Q: The target is acyl-CoA-binding protein from Sordariomycetes.

Target sequence: MATQSDAFKTAVEDSKKLTKKPSDDQLLKLYALYKVGLGEDFSAASAPGAFDFKGKYKYRAWKEVVEEGISAETAQERYVALVEELKAELGYDATKEPEAVGK

Starting minibinder: SREEFERALQAALEKIDRVSKQYAKVKNEKELEAAKEIFVDLHVDEYFRLLKLFPEYSFEIKAAFDKAVKQIIALFEKYAKKIEERNQ

In silico complex, binder last:
């Protein structure tokens, strides 16, 4: 597992708070960059079964990023950039945790 | 354009349907599993190709391909059942 930057950790949390749902293409890009950003070993991954279509889509998306040969650090940077694009396009709602105020 | 997308989507779905029906002739489980692998690769290739060409239509592409997946699974289940019936 690769060391995760603070920006990457923040982007992962932000991606769960988008106002509109990303397209399947956008979700596959996030997934692939996340897997490479974590430093997961694609060569150790099991190929999904023939009719596991979701798994096949994810596996193919991950493989393509691995074949680019980018580092986990670069994948984390691209993930952060993609989440910022999605926040601008789809909307974002950060308000889930109350601030500790005035106690 | 919308017109280009509709033509491309229809062509991809027709290709997938035509290819899926070519496997009606499979005679045993080994041939069926090979057919599934070849077919899924075609389906995934077409899905990614359309998404790259027409990202603005991604929700329509997903909807059409989800519907096609359901039909394909049902079709290959019929093929598997016919193979089992022959082996009784």
């Amino acid at each position: 597992m690769a060391t995760q930057s603070d920006a990457f950790k923040t982007a992962v949390e932000d991606s769960k708070k988008l106002t509109k749902k990303p397209s399947d293409d956008q979700l596959l890009k996030l997934y692939a960059l996340y897997k490479v950003g974590l430093g997961e070993d694609f060569s150790a991954a099991s190929a999904p079964g023939a009719f596991d279509f979701k798994g096949k889509y994810k596996y193919r998306a991950w493989k393509e990023v691995v074949e680019e040969g980018i580092s986990a650090e670069t994948a984390q940077e691209r993930y952060v950039a993609l989440v910022e694009e999605l926040k601008a396009e789809l909307g974002y709602d950060a308000t889930k945790e109350p601030e500790a105020v005035g106690k | 354009s919308r017109e280009e997308f509709e033509r491309a989507l229809q062509a991809a779905l027709e290709k997938i349907d035509r290819v899926s029906k070519q496997y009606a002739k499979v005679k045993n489980e080994k041939e069926l599993e090979a057919a599934k692998e070849i077919f899924v690769d075609l389906h995934v290739d077409e899905y990614f190709r359309l998404l790259k060409l027409f990202p603005e239509y991604s929700f329509e592409i997903k909807a059409a391909f989800d519907k096609a997946v359901k039909q394909i699974i049902a079709l290959f289940e019929k093929y598997a059942k016919k193979i089992e019936e022959r082996n009784q």

A: Every structure and binding outcome here is a computed prediction, not a measurement.

Q: The first design changes binder Leu50, a helix 2 residue with no steady target contact, to Met. What is the binding outcome?

A: Predicted binding is essentially unchanged, so the starting design remains the incumbent. Met50 makes no lasting contact either, which probably explains why exchanging these hydrophobic side chains matters little.

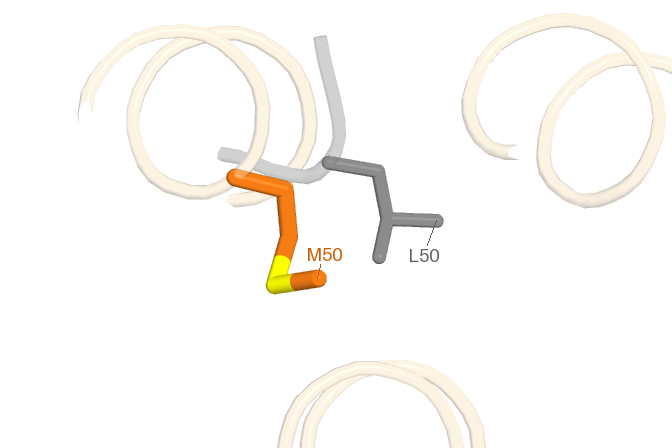
Leu50 to Met, with the old side chain gray and the new one orange; target residues, blue in other close-ups, are too distant to appear. Throughout, dashed lines are the polar contacts of just the one model drawn; only those that persist from model to model count as bonds in the text.

Q: Binder His43, on helix 2, lies against target Phe53 and Tyr57 and hydrogen-bonds to the latter. Is the His43 to Arg design stronger or weaker than the incumbent?

A: Far weaker, by prediction. No reliable pose emerges, so its contacts are unknown. A long, charged arginine plausibly cannot replace a compact ring that both packs and hydrogen-bonds.

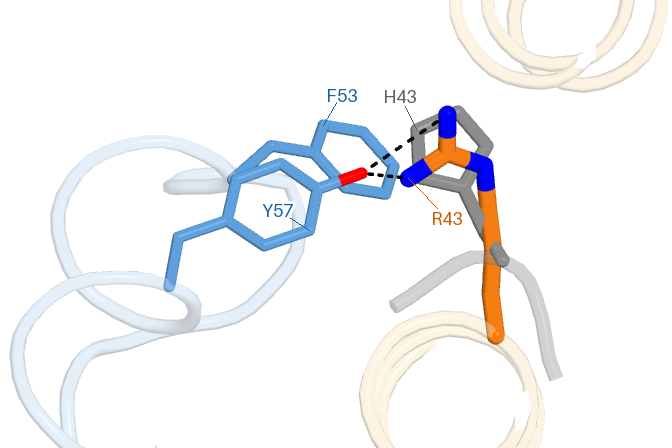
His43 to Arg, with target Phe53 and Tyr57.

Q: Binder Val40, on helix 2, touches target Ala50, Phe51, Phe53 and Lys56. Does Val40 to Ser impair binding?

A: No, it improves predicted binding, and this becomes the incumbent. Ser40 still touches the first three and hydrogen-bonds to the backbone of target Ala50, while binder Ile72 gains contact with target Phe51. A small hydroxyl side chain seems to suit this target loop.

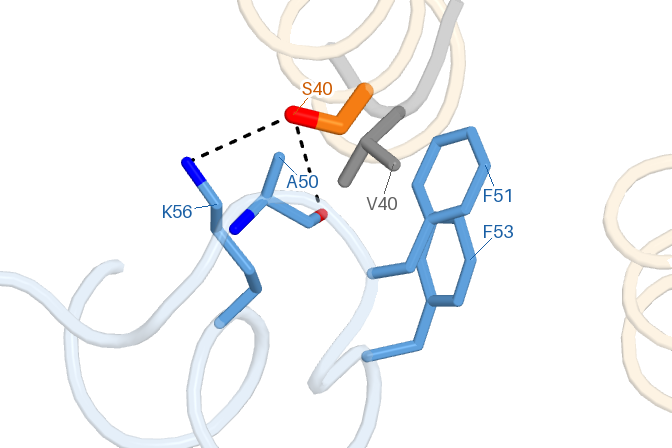
Val40 to Ser, among target Ala50, Phe51, Phe53 and Lys56.

Q: Binder Phe48, on helix 2, rests against target Tyr57, Arg60 and Ala61. How is binding affected by Phe48 to Tyr?

A: Negatively, in the prediction. Tyr48 keeps those partners and hydrogen-bonds to the backbone of target Tyr57 and Ala61, but binder Leu51 loses target Asp25. Accommodating the hydroxyl may cost more than its bonds repay.

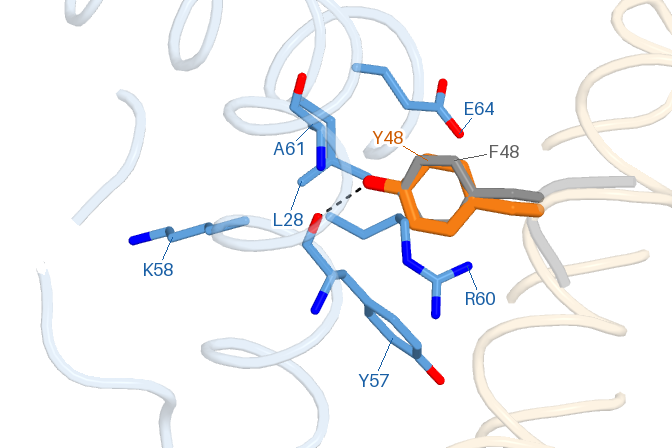
Phe48 to Tyr, with target residues including Tyr57, Arg60 and Ala61.

Q: Binder Ser40 bonds to the target's Ala50 backbone, and binder Val69, on helix 3, touches target Phe53. Following Ser40 to Gly and Val69 to Gln, how does the design compare?

A: It is predicted to bind worse than the incumbent. Gly40 only grazes the target. Gln69 keeps target Phe53 and hydrogen-bonds to target Tyr57, and binder Ile73 also reaches that phenylalanine. Losing serine's bond and packing is a likely cost, though the edits are not separated.

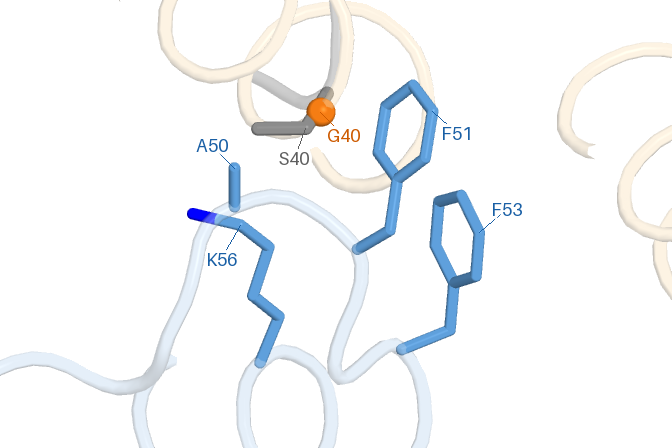
Ser40 to Gly, beside target Ala50, Phe51, Phe53 and Lys56.

Q: On binder helix 2, Asp45 forms a salt bridge with target Arg60, while Tyr47 and Phe48 both touch target Tyr57. What is the outcome of Asp45 to Gln, Tyr47 to Ser and Phe48 to Lys?

A: Severely impaired predicted binding, with no dependable pose. Removing two rings and an acid, while placing a positive charge near target Arg60, probably dismantles too much of the interface. No single edit can be blamed.

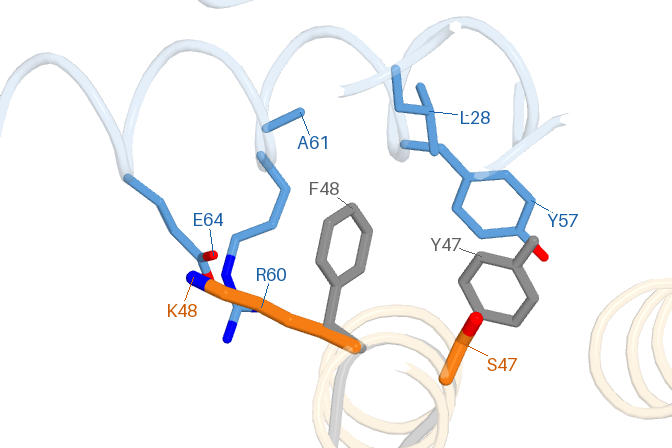
Phe48 to Lys and Tyr47 to Ser, laid onto the earlier design's pose, with target Leu28, Tyr57, Arg60, Ala61 and Glu64.

Q: Binder Ile73, on helix 3, just brushes target Phe51. Is the Ile73 to Leu design stronger or weaker?

A: Neither; it is predicted to be on par, and the incumbent stays. Leu73 settles against target Phe51, but the fuller contact apparently adds little.

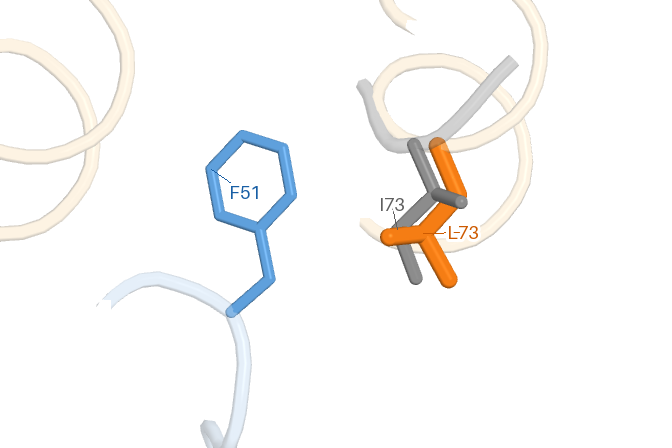
Ile73 to Leu, beside target Phe51.

Q: On binder helix 2, Glu37 and Asp41 form salt bridges with target Lys56, and Lys52 with target Glu64. Do Glu37 to Gln, Asp41 to Glu and Lys52 to Gln impair binding?

A: No, predicted binding is left intact, though the edits are not kept. Gln37 and Gln52 lose their bridges, while Glu41 pairs with both target Lys56 and Arg60, and binder Ser40 gains contact with that lysine. Gains may offset losses.

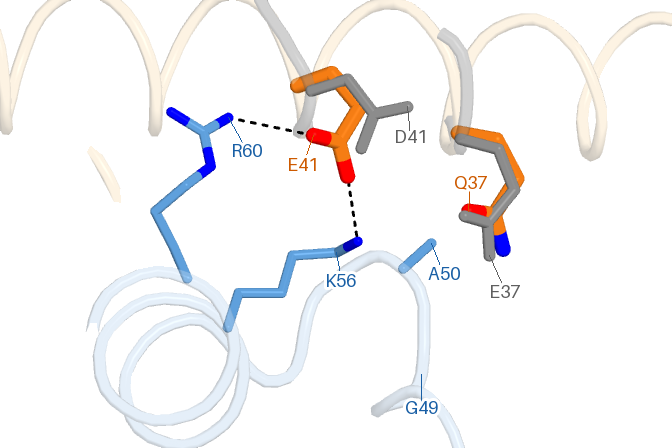
Glu37 to Gln and Asp41 to Glu, with target Gly49, Ala50, Lys56 and Arg60.

Q: Binder Phe39, on helix 2, hardly reaches target Phe51, and binder Val69 touches target Phe53. How is binding affected by Phe39 to Val and Val69 to Gln?

A: Positively, by prediction, and both edits enter the incumbent. Val39 has no steady target contact, and Gln69 stays against target Phe53. Binder Ile73 now meets target Phe51 and Phe53, while binder Ser40 shifts its packing from target Ala50 to Lys56. The pair may let neighbouring residues fit better, but neither earns the credit alone.

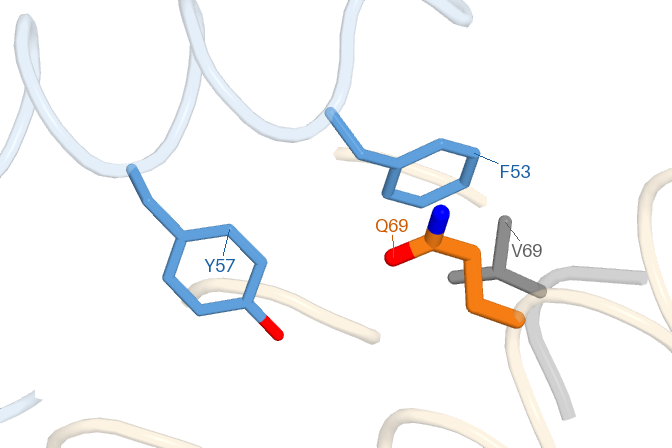
Val69 to Gln, with target Phe53 and Tyr57.

Q: Binder Lys36, on helix 2, touches target Phe51; binder Asp45 and Gln69 meet target Arg60 and Phe53, respectively. Following Lys36 to Phe, Asp45 to Glu and Gln69 to Leu, how does the design compare?

A: It is predicted to bind comparably, and the incumbent stays. The pose differs, however: Phe36 meets target Phe53, Lys56 and Tyr57, Leu69 meets target Asp24 and Tyr57, and Glu45 has no steady partner. The tie therefore says little about these edits in the original pose.

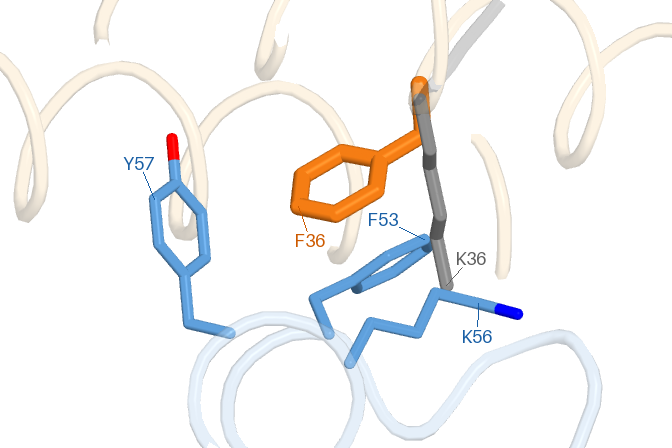
Lys36 to Phe, with the old binder laid onto the new pose, near target Phe53, Lys56 and Tyr57.

Q: Binder Asp45 and Lys52 pair with target Arg60 and Glu64, respectively. What is the outcome of Asp45 to Trp and Lys52 to Trp?

A: Impaired binding is predicted. Trp45 leans on target Arg60, Trp52 finds no stable contact, and binder Phe59 loses target Ser23. Aromatic bulk seems a poor exchange for these two salt bridges.

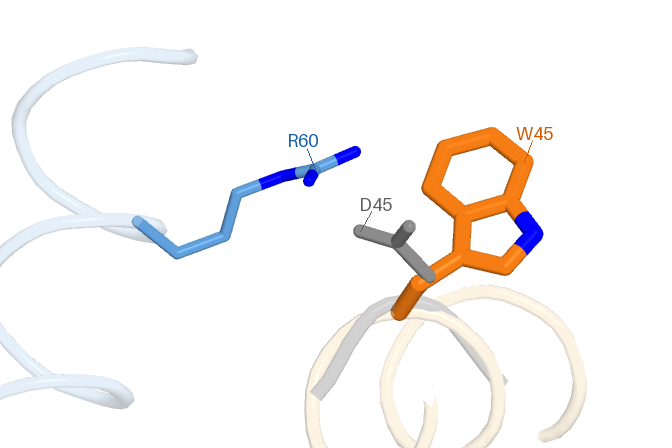
Asp45 to Trp, beside target Arg60.

Q: Binder Val44, on helix 2, nestles against target Lys56, Tyr57 and Arg60. Is the Val44 to Gln design stronger or weaker?

A: Far weaker, in the prediction. Gln44 touches the same residues, but binder Ser40 trades its packing against target Phe51, Phe53 and Lys56 for Ala50. Binder Gln69 gains a hydrogen bond to target Tyr57. A longer, polar amide probably fits badly between a ring and the hydrocarbon stems of two basic residues.

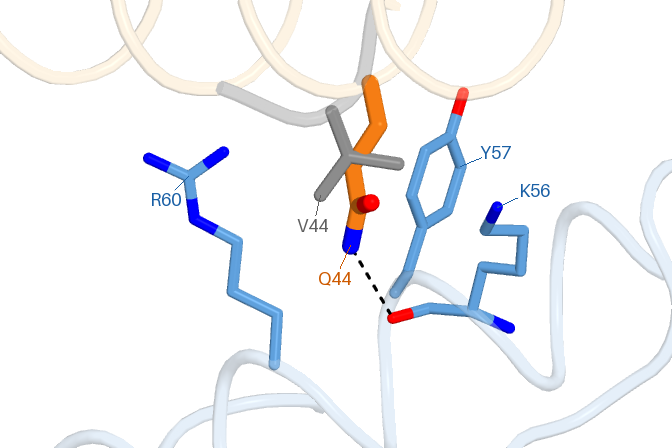
Val44 to Gln, among target Lys56, Tyr57 and Arg60.

Q: Binder Lys36 touches target Phe51, binder Ser40 hydrogen-bonds to target Ala50 and Lys56, and binder His43 to target Tyr57. Do Lys36 to Gln, Ser40 to Val and His43 to Phe impair binding?

A: Yes, predicted binding is impaired. All three positions keep their packing partners, but those hydrogen bonds vanish and binder Leu51 loses target Asp25. This suggests the polar contacts matter, without showing which matters most.

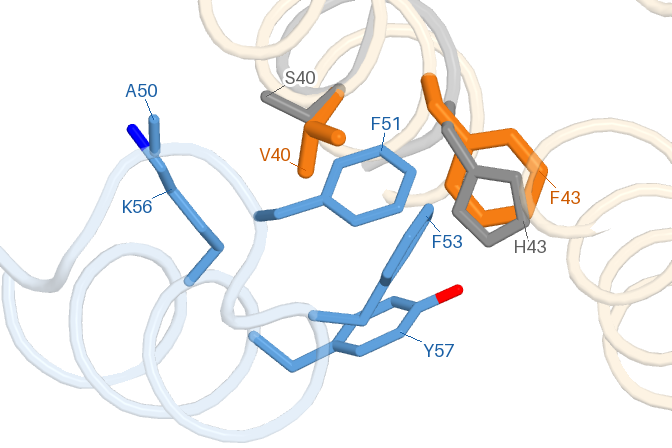
Ser40 to Val and His43 to Phe, with target Ala50, Phe51, Phe53, Lys56 and Tyr57.

Q: Binder Val44 and Phe48 both lie against target Tyr57 and Arg60. How is binding affected by Val44 to Gly and Phe48 to Tyr?

A: Very negatively, by prediction. Gly44 scarcely reaches either residue, and Tyr48 loses target Tyr57. Tyr48 alone does less harm in an earlier incumbent, so the gap left by valine, and perhaps glycine's weak helix preference, likely adds to the damage.

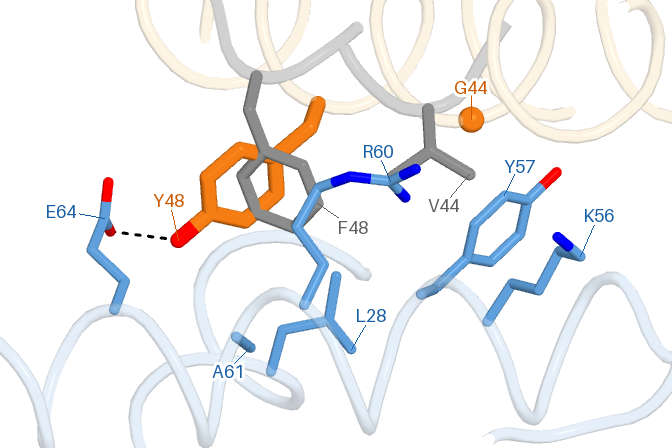
Val44 to Gly and Phe48 to Tyr, with target residues including Lys56, Tyr57, Arg60 and Ala61.

Q: Binder Asn28 sits in a loop without steady target contact, and binder Asp41 pairs with target Lys56. Following Asn28 to Asp and Asp41 to Asn, how does the design compare?

A: Modelled binding is comparable, and the incumbent stays. Asp28 remains unengaged, and Asn41 hydrogen-bonds to target Lys56. Binder Ser40 loses its bond to that lysine, and binder Glu37 leaves target Ala50. A neutral polar group appears adequate at position 41.

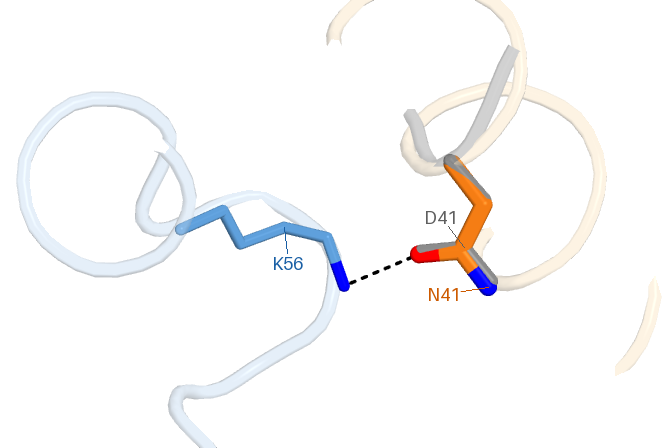
Asp41 to Asn, beside target Lys56.

Q: Binder Lys36 rests on target Phe51. What is the outcome of Lys36 to Met?

A: Predicted binding is impaired. Met36 reaches target Ala50, Phe51 and Phe53, yet binder Ser40 and Ile72 lose target Phe51, binder Leu51 loses target Asp25, and binder Lys52 approaches the similarly charged target Arg60. The local gain may unsettle the wider interface.

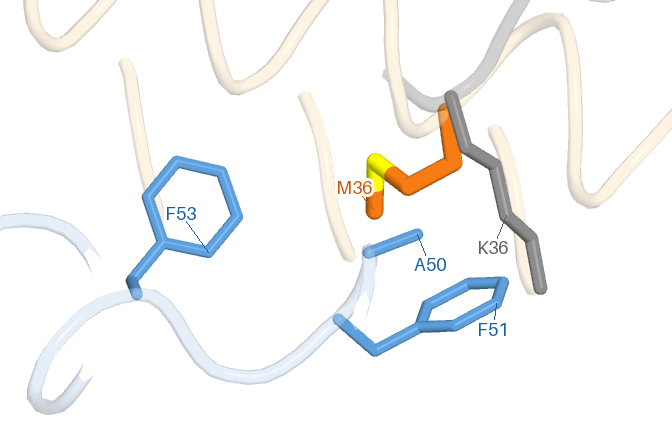
Lys36 to Met, with target Ala50, Phe51 and Phe53.

Q: Binder Ser40 bonds to target Ala50 and Lys56 and touches target Phe51 and Phe53; binder Asp41 pairs with the same lysine. Is the design with Ser40 to Thr and Asp41 to Asn stronger or weaker?

A: Weaker, as modelled. Thr40 keeps the backbone bond but loses target Phe51 and the bond to target Lys56, to which Asn41 hydrogen-bonds. Since Asn41 is tolerated in another design, threonine's extra methyl is the likelier problem.

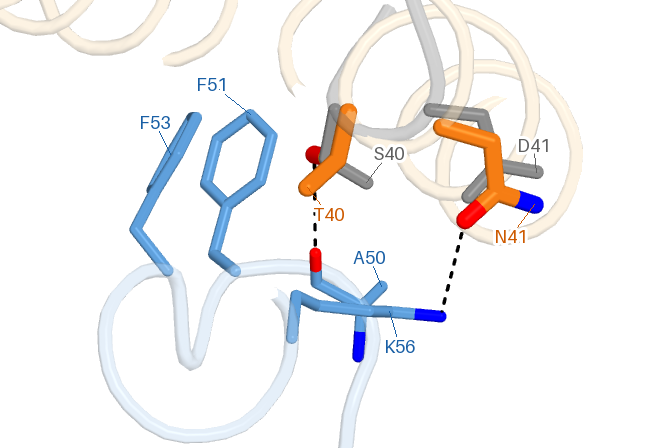
Ser40 to Thr and Asp41 to Asn, with target Ala50, Phe51, Phe53 and Lys56.

Q: Binder Leu50 has no steady target partner; on binder helix 3, Phe59 touches target Ser23 and Phe76 touches target Phe51. Do Leu50 to Met, Phe59 to Glu and Phe76 to Trp impair binding?

A: No, they improve predicted binding and are kept. Trp76 lies against target Phe51, while Met50 and Glu59 make no lasting contact. Binder Lys36 and Ser40 gain packing against target Ala50, though the serine loses its other packing, and binder Gln69 hydrogen-bonds to target Tyr57. The larger ring may help, but its effect is not isolated.

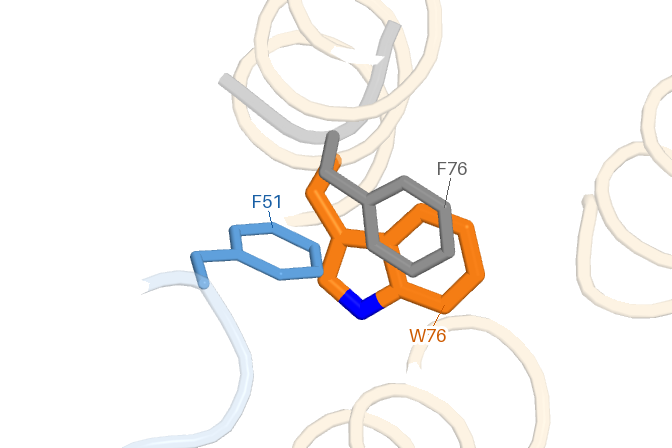
Phe76 to Trp, beside target Phe51.

Q: Which design is best overall?

A: This incumbent, predicted to bind far better than the start, with a confidently modelled interface. It carries Phe39 to Val, Val40 to Ser, Leu50 to Met, Phe59 to Glu, Val69 to Gln and Phe76 to Trp.

Final sequence: SREEFERALQAALEKIDRVSKQYAKVKNEKELEAAKEIVSDLHVDEYFRMLKLFPEYSEEIKAAFDKAQKQIIALWEKYAKKIEERNQ

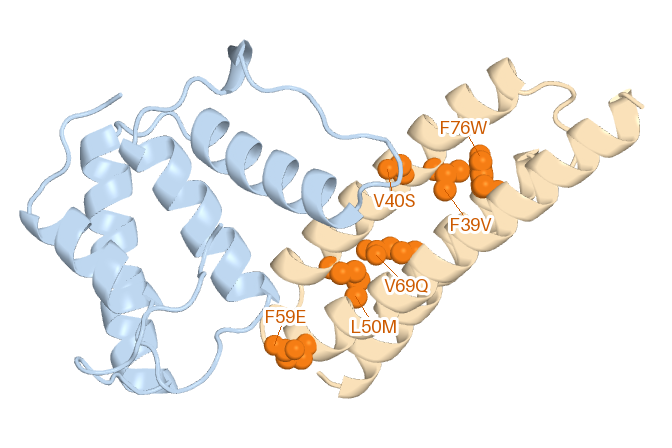
The final complex, target pale blue and binder pale orange, with side chains that differ from the start as orange spheres.

Q: What does this target want from a binder?

A: The predictions favor a close fit of binder helix 2 around target Tyr57: a hydrogen-bonding ring at His43, a compact hydrophobe at Val44, and aromatics at Tyr47 and Phe48. Beside the target's Ala50 loop, they favor a small hydroxyl at binder position 40, with lysine retained at 36.

On helix 3, the favored design covers target Phe51 and Phe53 with hydrophobic Ile72, Ile73 and Trp76, and offers Gln69's amide to target Tyr57. Binder acids face target Lys56 and Arg60, and binder lysines face target Asp24 and Glu64, although some salt bridges appear replaceable.

The predictions argue most strongly against arginine at binder position 43, glutamine at 44, and the combinations that strip away Val44 or the rings at 47 and 48. They also disfavor Tyr48 and Met36, both of which add local contacts while others are lost elsewhere.